# Refining a minibinder against ribosome-binding factor A

Ribosome-binding factor A from Desulforamulus reducens has a helix near its C terminus that presents a strip of isoleucine and leucine side chains, bordered by polar and charged residues. The starting design, an 87-residue minibinder, covers this surface with its first two helices and reaches the loop just before it.

Target sequence: MSHRPERVAEAIKKEVADLIRNDIKDPRIGFVTITGVEVTRDLSFAKIFISVMGSDAHRQETLSILQKSAGYMRSEIGRRIKLRHAPELIFKLDTSLDHGTRIAEILHEINSQEAKPTHE

Starting binder: SIKRMIELMRELLEELKELGKEPDIEVVLQEAALKAIEKEIKEPTDKFIKENPDDEEARKILKKLYEEIIEQLEELAEDRRKRNNNQ

Here is the predicted structure of the unmutated complex.
Amino acid sequence: MSHRPERVAEAIKKEVADLIRNDIKDPRIGFVTITGVEVTRDLSFAKIFISVMGSDAHRQETLSILQKSAGYMRSEIGRRIKLRHAPELIFKLDTSLDHGTRIAEILHEINSQEAKPTHE
Amino acid sequence: SIKRMIELMRELLEELKELGKEPDIEVVLQEAALKAIEKEIKEPTDKFIKENPDDEEARKILKKLYEEIIEQLEELAEDRRKRNNNQ
């Protein structure tokens, strides 16, 4: 009923998280969190933002595996949510937590410089 | 050193620009967090400017970086308010 992109996005977020946890059986997929889903107004595409723990290489590998599984997940989502035409799934890495951590480190160092004594 | 402060402020500005490209900036950029960032850089900036009266080039660079960071923080805050209004 609620044909609005926001409600479809919430349903997709839930179902994709379940599929990744229980159906995509690839041991190279580490800890993955879905941080957001954006669905286009015409419901043609769903951008699925993920956070992956690990190195940049592991993050890219996980992204590749999930994108290769996107067709399978699209079919399952269409079945589970009962959509006439399930949106195409596009996985993207969410790096906002990495930026936030780096910002905190920078601010800490900025304020630590004030404590340096002068010996001259 | 004021040179290191300039490096840190440039890096901070770059991180804030990259964060503005993210589709959901809610986690890091709540309005209170944006104001906290501004508050945390103001006193050190003022201090390094006062403590380096003879290095006008460094002072000018640092002042400009501070202004750019404040502008970026305001842009991020405005983007957040637009998203809240669209809810």
């Amino acid at each position: 009923m609620s044909h609005r992109p926001e409600r479809v996005a919430e349903a997709i977020k839930k179902e994709v998280a379940d599929l990744i946890r229980n159906d995509i059986k690839d041991p190279r997929i580490g800890f993955v969190t879905i941080t957001g889903v954006e669905v286009t107004r015409d419901l043609s595409f769903a951008k699925i933002f993920i956070s992956v723990m690990g190195s940049d290489a592991h993050r890219q590998e996980t992204l590749s595996i999930l994108q290769k599984s996107a067709g399978y997940m699209r079919s399952e989502i269409g079945r589970r949510i009962k959509l006439r035409h399930a949106p195409e799934l596009i996985f993207k890495l969410d790096t906002s937590l990495d930026h936030g951590t780096r910002i905190a480190e920078i601010l800490h160092e900025i304020n630590s410089q004030e404590a340096k004594p002068t010996h001259e | 050193s004021i040179k290191r402060m300039i490096e840190l402020m440039r890096e901070l500005l770059e991180e804030l620009k990259e964060l503005g490209k993210e589709p959901d900036i809610e986690v890091v950029l709540q309005e209170a967090a944006l104001k906290a960032i501004e508050k945390e850089i103001k006193e050190p900036t003022d201090k390094f400017i006062k403590e380096n009266p003879d290095d006008e080039e460094a002072r000018k660079i640092l002042k400009k970086l501070y202004e750019e960071i404040i502008e970026q923080l305001e842009e991020l805050a405005e983007d957040r308010r637009k998203r809240n209004n669209n809810q």

All structures and binding changes described here come from a computational model assessing predicted interfaces, not from measurement. Each candidate is made from, and compared with, the parent sequence, meaning the best design so far. Mutations are always in the binder.

## The rim of the helical interface

The first candidate changes phenylalanine 48 to methionine, in helix 2, which is predicted neither to help nor to hurt binding. The aromatic ring rests against target Gln113, whereas methionine only grazes it, and the binder shifts position. The ring appears dispensable, but the mutation offers no advantage and is not kept.

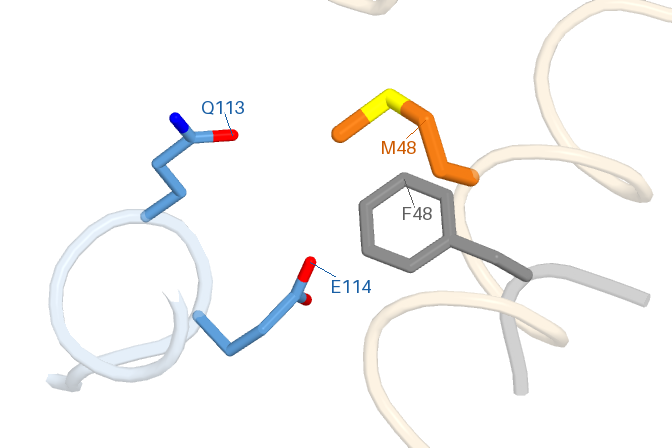
Phenylalanine 48 to methionine beside target Gln113 and Glu114, with the old side chain gray, the new one orange and target residues blue. Dashes in these pictures mark polar contacts in a single prediction; a bond that most other predictions lack is treated as absent in the text.

The model says that glutamate 22 to serine, in the loop after helix 1, leaves the strength of the interface intact. Glutamate hydrogen-bonds to target Thr95 but lies near the negative charge of target Asp94; serine merely brushes target Asp94 and Ser96. Losing a bond may offset relieving a repulsion. The parent sequence stands.

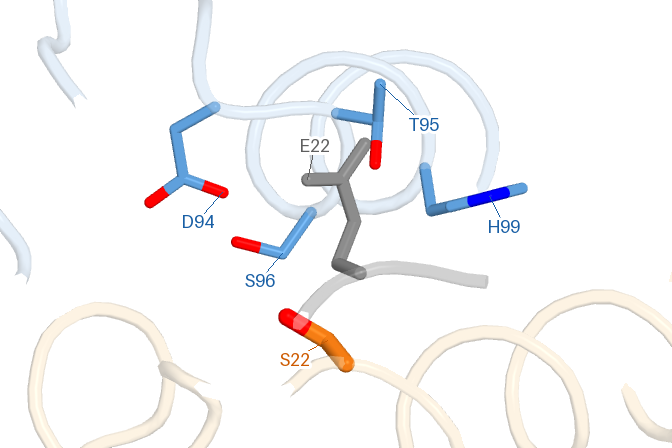
Glutamate 22 to serine, with target Asp94, Thr95, Ser96 and His99.

The glutamate 22 to valine candidate is expected to bind about as well as the parent sequence. Valine's side chain cannot hydrogen-bond and scarcely reaches target Thr95. As with serine, the result suggests that this position contributes little net attraction at this stage, and Glu22 stays.

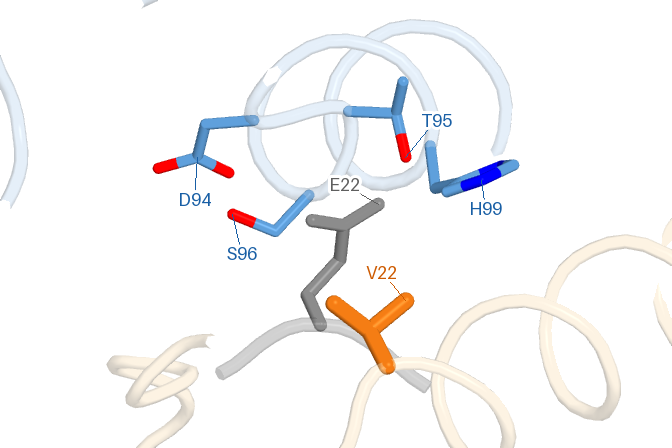
Glutamate 22 to valine, with target Asp94, Thr95, Ser96 and His99.

With glutamate 22 to aspartate and valine 28 to alanine together, the modelled interaction keeps roughly the same strength. Aspartate makes no lasting target contact. In the binder's strand, Val28 has no steady partner to lose, and alanine only skims target Ser96 as the binder shifts. Neither mutation is retained.

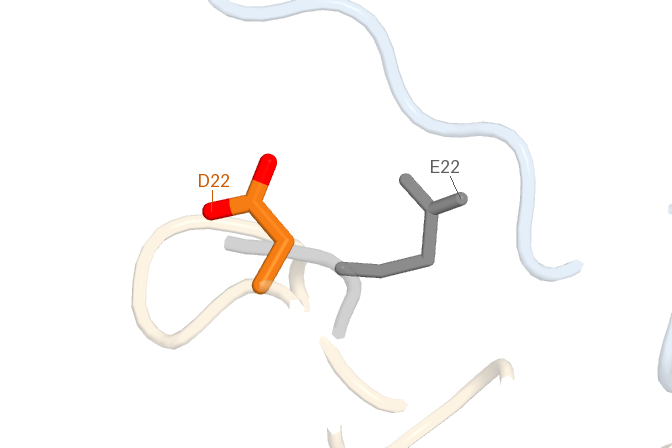
Glutamate 22 to aspartate, with the old binder overlaid on the new pose and no target residue near enough to draw.

Isoleucine 41 to asparagine and lysine 47 to tyrosine, both in helix 2, are together predicted to hurt binding. In the parent sequence, Ile41 lightly contacts target Leu107 and Ile110, while Lys47 lies against target Glu114. Placing a polar group by the hydrophobic strip or removing a positive charge beside a glutamate could be costly. However, the model cannot place this candidate reliably, so its contacts are unknown. It is discarded.

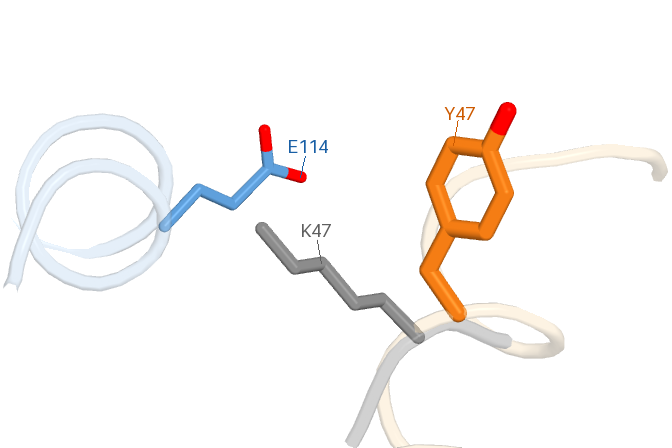
Lysine 47 to tyrosine near target Glu114, with the candidate overlaid on the earlier pose.

## The binder's first loop and strand

According to the model, aspartate 24 to glycine greatly strengthens the interface. Aspartate, in the loop before the strand, only grazes target Thr35, whereas glycine makes a backbone hydrogen bond to target Lys13. Its neighbours engage too: binder Ile25 meets target Thr35, the backbone of binder Val27 bonds to target Arg21, and binder Val28 settles against target Val32.

Glycine allows backbone angles that other residues disfavor, which probably lets the binder's strand lie along the edge of the target's sheet. This candidate becomes the parent sequence.

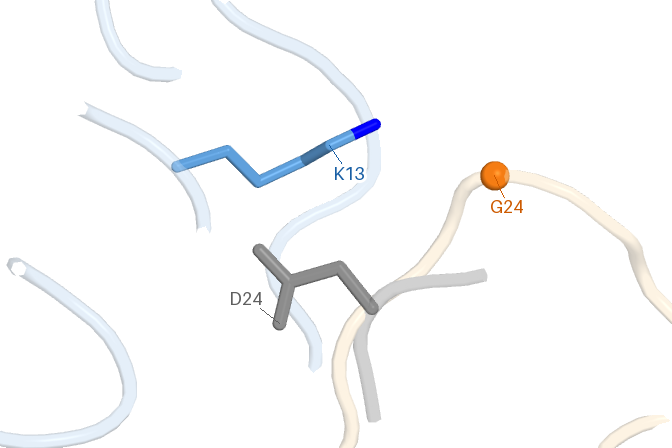
Aspartate 24 to glycine near target Lys13, with the old binder overlaid on the new pose.

The glutamate 26 to aspartate candidate is expected to bind far less tightly than this new parent sequence. Glu26, in the strand, lies against target Lys13 and Ala17 and pairs its backbone with target Ile34. Aspartate holds none of these contacts, the binder moves, and its Gly24 and Ile25 contacts are lost. Since the charge is unchanged, the likely causes are aspartate's shorter reach and lower strand propensity. Glu26 stays.

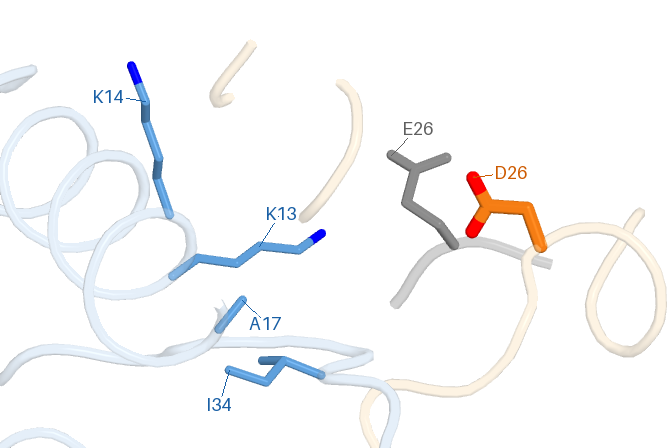
Glutamate 26 to aspartate, with target Lys13, Lys14, Ala17 and Ile34.

With valine 27 to isoleucine in the strand and glutamate 40 to aspartate in helix 2, the computed interaction loses strength. Val27 touches target Phe31 and bonds through its backbone to target Arg21; isoleucine makes no stable contact. Binder Arg81 also loses a salt bridge to target Asp18. Position 40 is marginal to the interface before and after, so the strand mutation is the likelier cause, though it is not tested alone. Both are dropped.

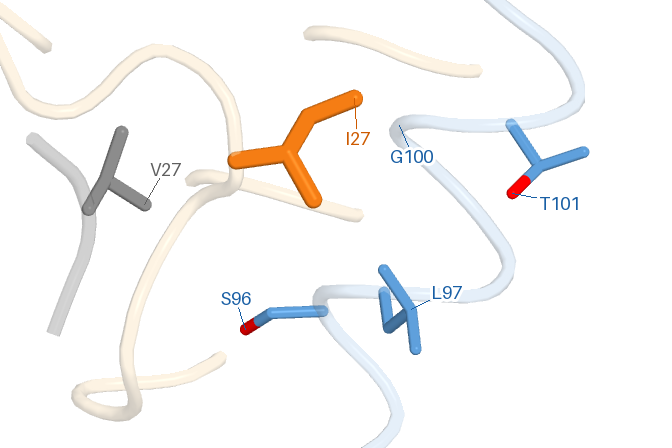
Valine 27 to isoleucine near target Ser96, Leu97, Gly100 and Thr101, with the old binder overlaid on the new pose.

Leucine 19 to arginine, in helix 1, combined with valine 28 to alanine, is predicted to hurt binding severely. Leu19 sits against target Phe31 and His99, and Val28 now nestles among target Ala17, Ile20, Arg21 and Val32. The mutations could respectively bury a charge and leave a cavity, but no trustworthy placement emerges to support either explanation. The parent sequence is unchanged.

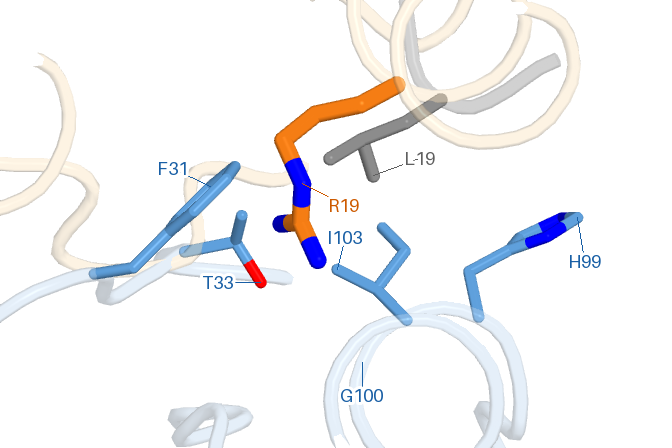
Leucine 19 to arginine near target Phe31, Thr33, His99 and Ile103, with the candidate overlaid on the earlier pose.

## The binder's first two helices

The model finds that proline 44 to serine weakens the interface sharply. The proline ring, in helix 2, presses on target Ile110, which serine hardly reaches. Binder Gly24, Ile25 and Glu26 lose contacts as well. Proline may supply both a nonpolar surface and a helix shape that suits the wider interface, and it is retained.

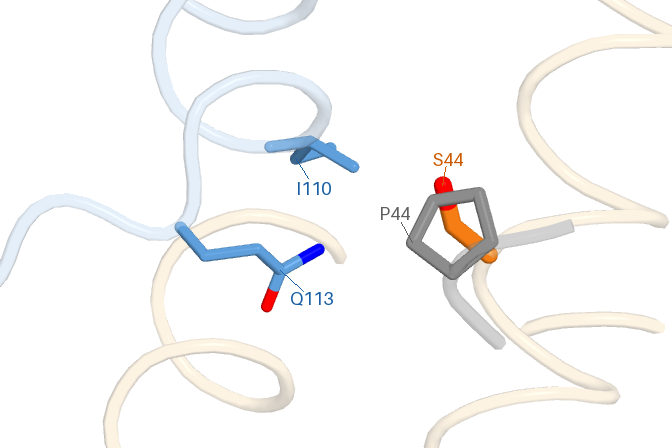
Proline 44 to serine near target Ile110 and Gln113, with the old binder overlaid on the new pose.

A candidate with methionine 5 to phenylalanine and glutamate 18 to glutamine, both in helix 1, is expected to bind much less tightly than the parent sequence. The new residues still meet target Ile110 and His99, respectively. Elsewhere, binder Ile25 leaves target Thr35, binder Ile41 leaves target Leu107, and binder Arg83 approaches the like-charged target Arg21. The local contacts do not show which mutation is responsible, and neither is kept.

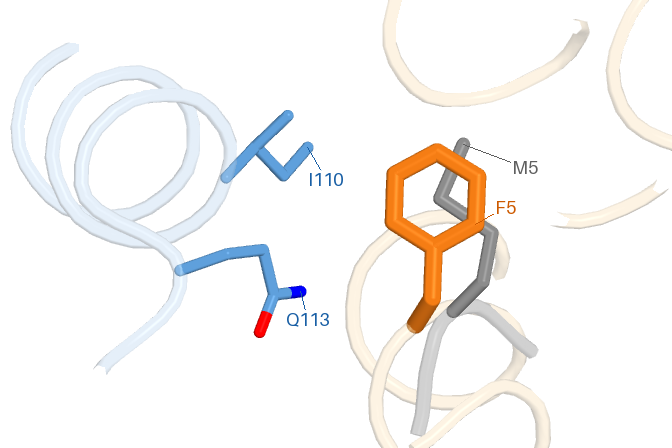
Methionine 5 to phenylalanine, with target Ile110 and Gln113.

After lysine 47 to arginine, the predicted interaction keeps about the strength of the parent sequence. The side chain trades contact with target Glu114 for a hydrogen bond to the backbone of target Gln113. Hydrogen bonds gained elsewhere may balance packing lost by binder Arg4 and Val27. Lys47 stays.

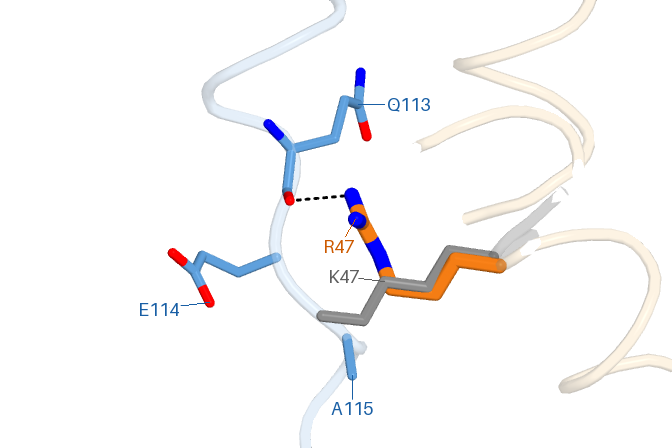
Lysine 47 to arginine, with target Gln113, Glu114 and Ala115.

Glutamate 18 to lysine is computed to hurt binding badly. Either residue touches target His99, but with lysine the binder shifts, separating its Leu19 from target Phe31 and breaking its Gly24 and Ile25 contacts. Both candidates that remove this negative charge fare poorly, so it may help orient the binder, although no direct contact explains how. The mutation is rejected.

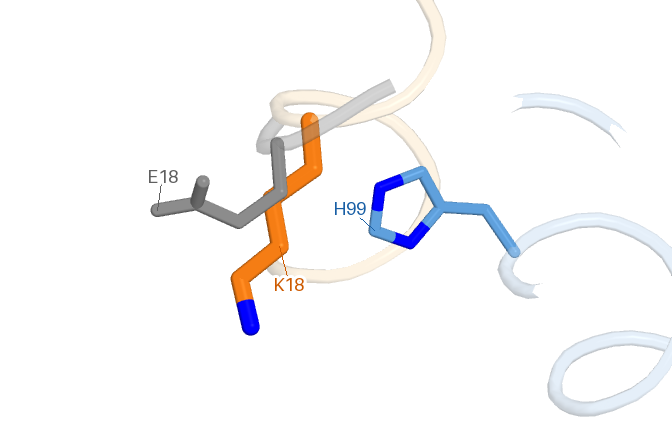
Glutamate 18 to lysine near target His99, with the old binder overlaid on the new pose.

## The strand and the connecting loops

The model says that valine 28 to isoleucine strengthens the interface. Isoleucine preserves the backbone pairing with target Val32 and all of valine's packing partners, and it also reaches target Ile34. Binder Gln30 gains a backbone bond with target Gly30, although binder Val27 leaves target Phe31. The extra carbon plausibly fills the hydrophobic pocket better while keeping the beta branching that suits a strand. Ile28 joins Gly24 in the parent sequence.

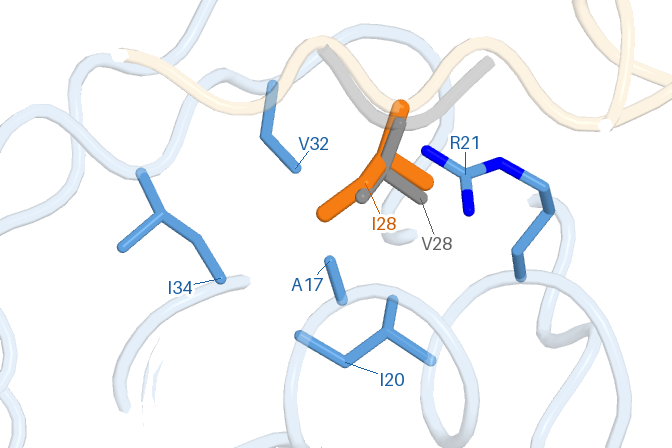
Valine 28 to isoleucine, with target Ala17, Ile20, Arg21, Val32 and Ile34.

The candidate carrying leucine 29 to isoleucine and glutamine 30 to methionine is expected to bind far less tightly. In the parent sequence, Leu29 rests on target Phe31, and Gln30, just past the strand, hydrogen-bonds to the backbones of target Ile20 and Gly30. Neither replacement holds a contact, and the binder is displaced. Methionine lacks glutamine's hydrogen-bonding amide, a possible cause that this pair alone cannot establish. The candidate is set aside.

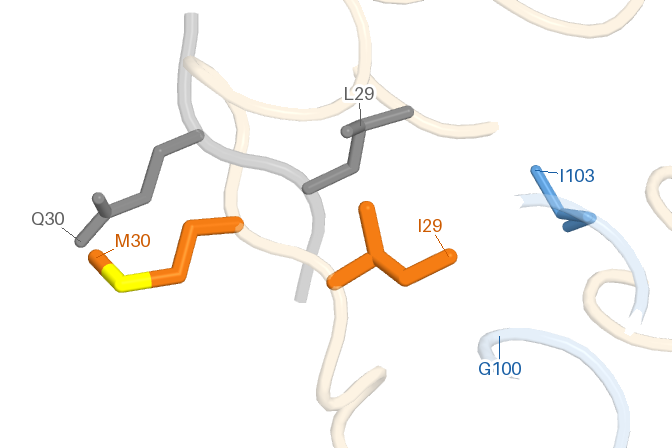
Glutamine 30 to methionine and leucine 29 to isoleucine near target Gly100 and Ile103, with the old binder overlaid on the new pose.

With asparagine 52 to tyrosine, in the loop after helix 2, the modelled interaction loses a great deal of strength. Neither residue has a steady target contact. Binder Glu40 gains hydrogen bonds to target Asn111, while binder Leu19, Gly24 and Ile25 lose contacts. Nothing local explains these distant effects, and Asn52 remains.

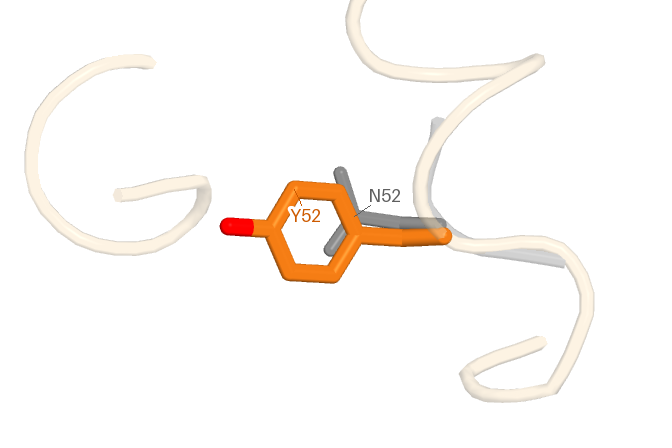
Asparagine 52 to tyrosine, with the old binder overlaid on the new pose and no target residue near enough to draw.

Isoleucine 25 to valine, paired with leucine 29 to isoleucine, is predicted to help binding. Val25 keeps the contact with target Thr35 and adds target Thr33, while Ile29 takes over leucine's contact with target Phe31. Binder Gln30 engages the target's loop more fully and binder Glu22 meets target Leu97, though some packing is lost elsewhere. Both mutations enter the parent sequence, and neither can be credited alone. That binder Ile29 is accommodated here suggests methionine 30 was the earlier problem.

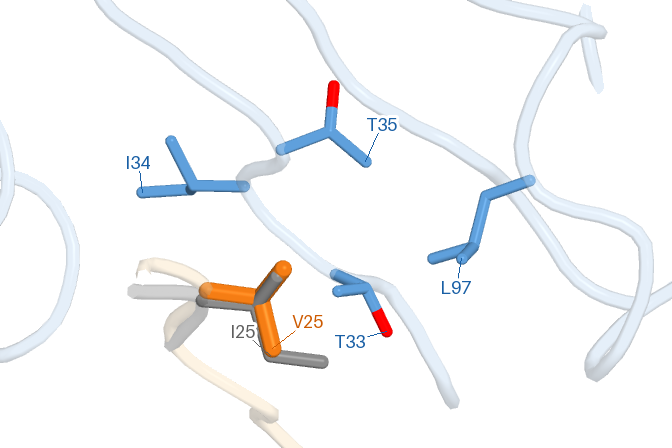
Isoleucine 25 to valine, with target Thr33, Ile34, Thr35 and Leu97.

The arginine 81 to threonine candidate is expected to bind about as well as the parent sequence. Arg81, in the binder's tail, lies against target Asp18 but also near the positive target Arg80; threonine only brushes target Lys14. Attraction and repulsion probably disappear together, and the mutation is not adopted.

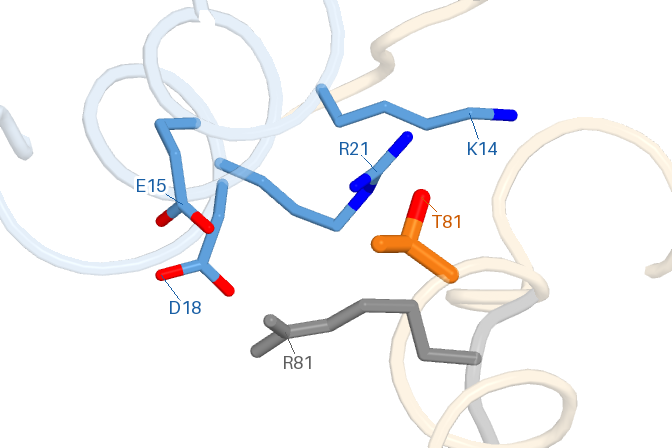
Arginine 81 to threonine, with target Lys14, Glu15, Asp18 and Arg21.

## The whole interface

The best design combines aspartate 24 to glycine, isoleucine 25 to valine, valine 28 to isoleucine and leucine 29 to isoleucine. Its predicted binding is far better than that of the starting design, and its interface is modelled with confidence.

Final binder: SIKRMIELMRELLEELKELGKEPGVEVIIQEAALKAIEKEIKEPTDKFIKENPDDEEARKILKKLYEEIIEQLEELAEDRRKRNNNQ

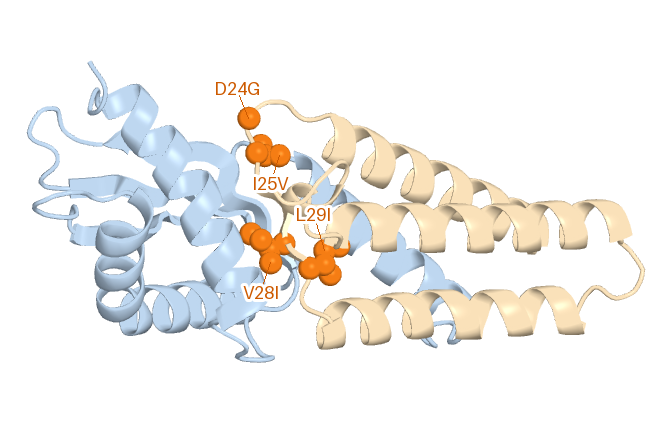
The final complex, with the target pale blue, the binder pale orange and side chains that differ from the start as orange spheres.

The predictions favor a binder that holds two surfaces of this target. Along the C-terminal helix, target Ile103, Ile106, Leu107 and Ile110 call for nonpolar partners, supplied by binder Met5, Leu8, Leu12, Leu16, Ile37, Ile41 and Pro44. At the border, binder Arg4 and Glu11 complement the charges of target Glu109 and Arg102.

Along the target's sheet edge, the predictions favor a paired binder strand, entered through glycine at 24 and valine at 25. It works best with a full-length glutamate at 26, valine at 27, isoleucine filling the pocket at 28, and a branched hydrophobic residue at 29 against target Phe31. Glutamine at 30 then offers an amide to the target's backbone.

Binder positions 48 and 81, and 22 in the starting arrangement, tolerate the replacements tried. The predictions argue against shortening Glu26, reversing the charge of Glu18, or placing serine at 44 or tyrosine at 52. Each of these costs the bond between binder Gly24 and target Lys13, so even a distant mutation should be checked for its effect on the loop and strand.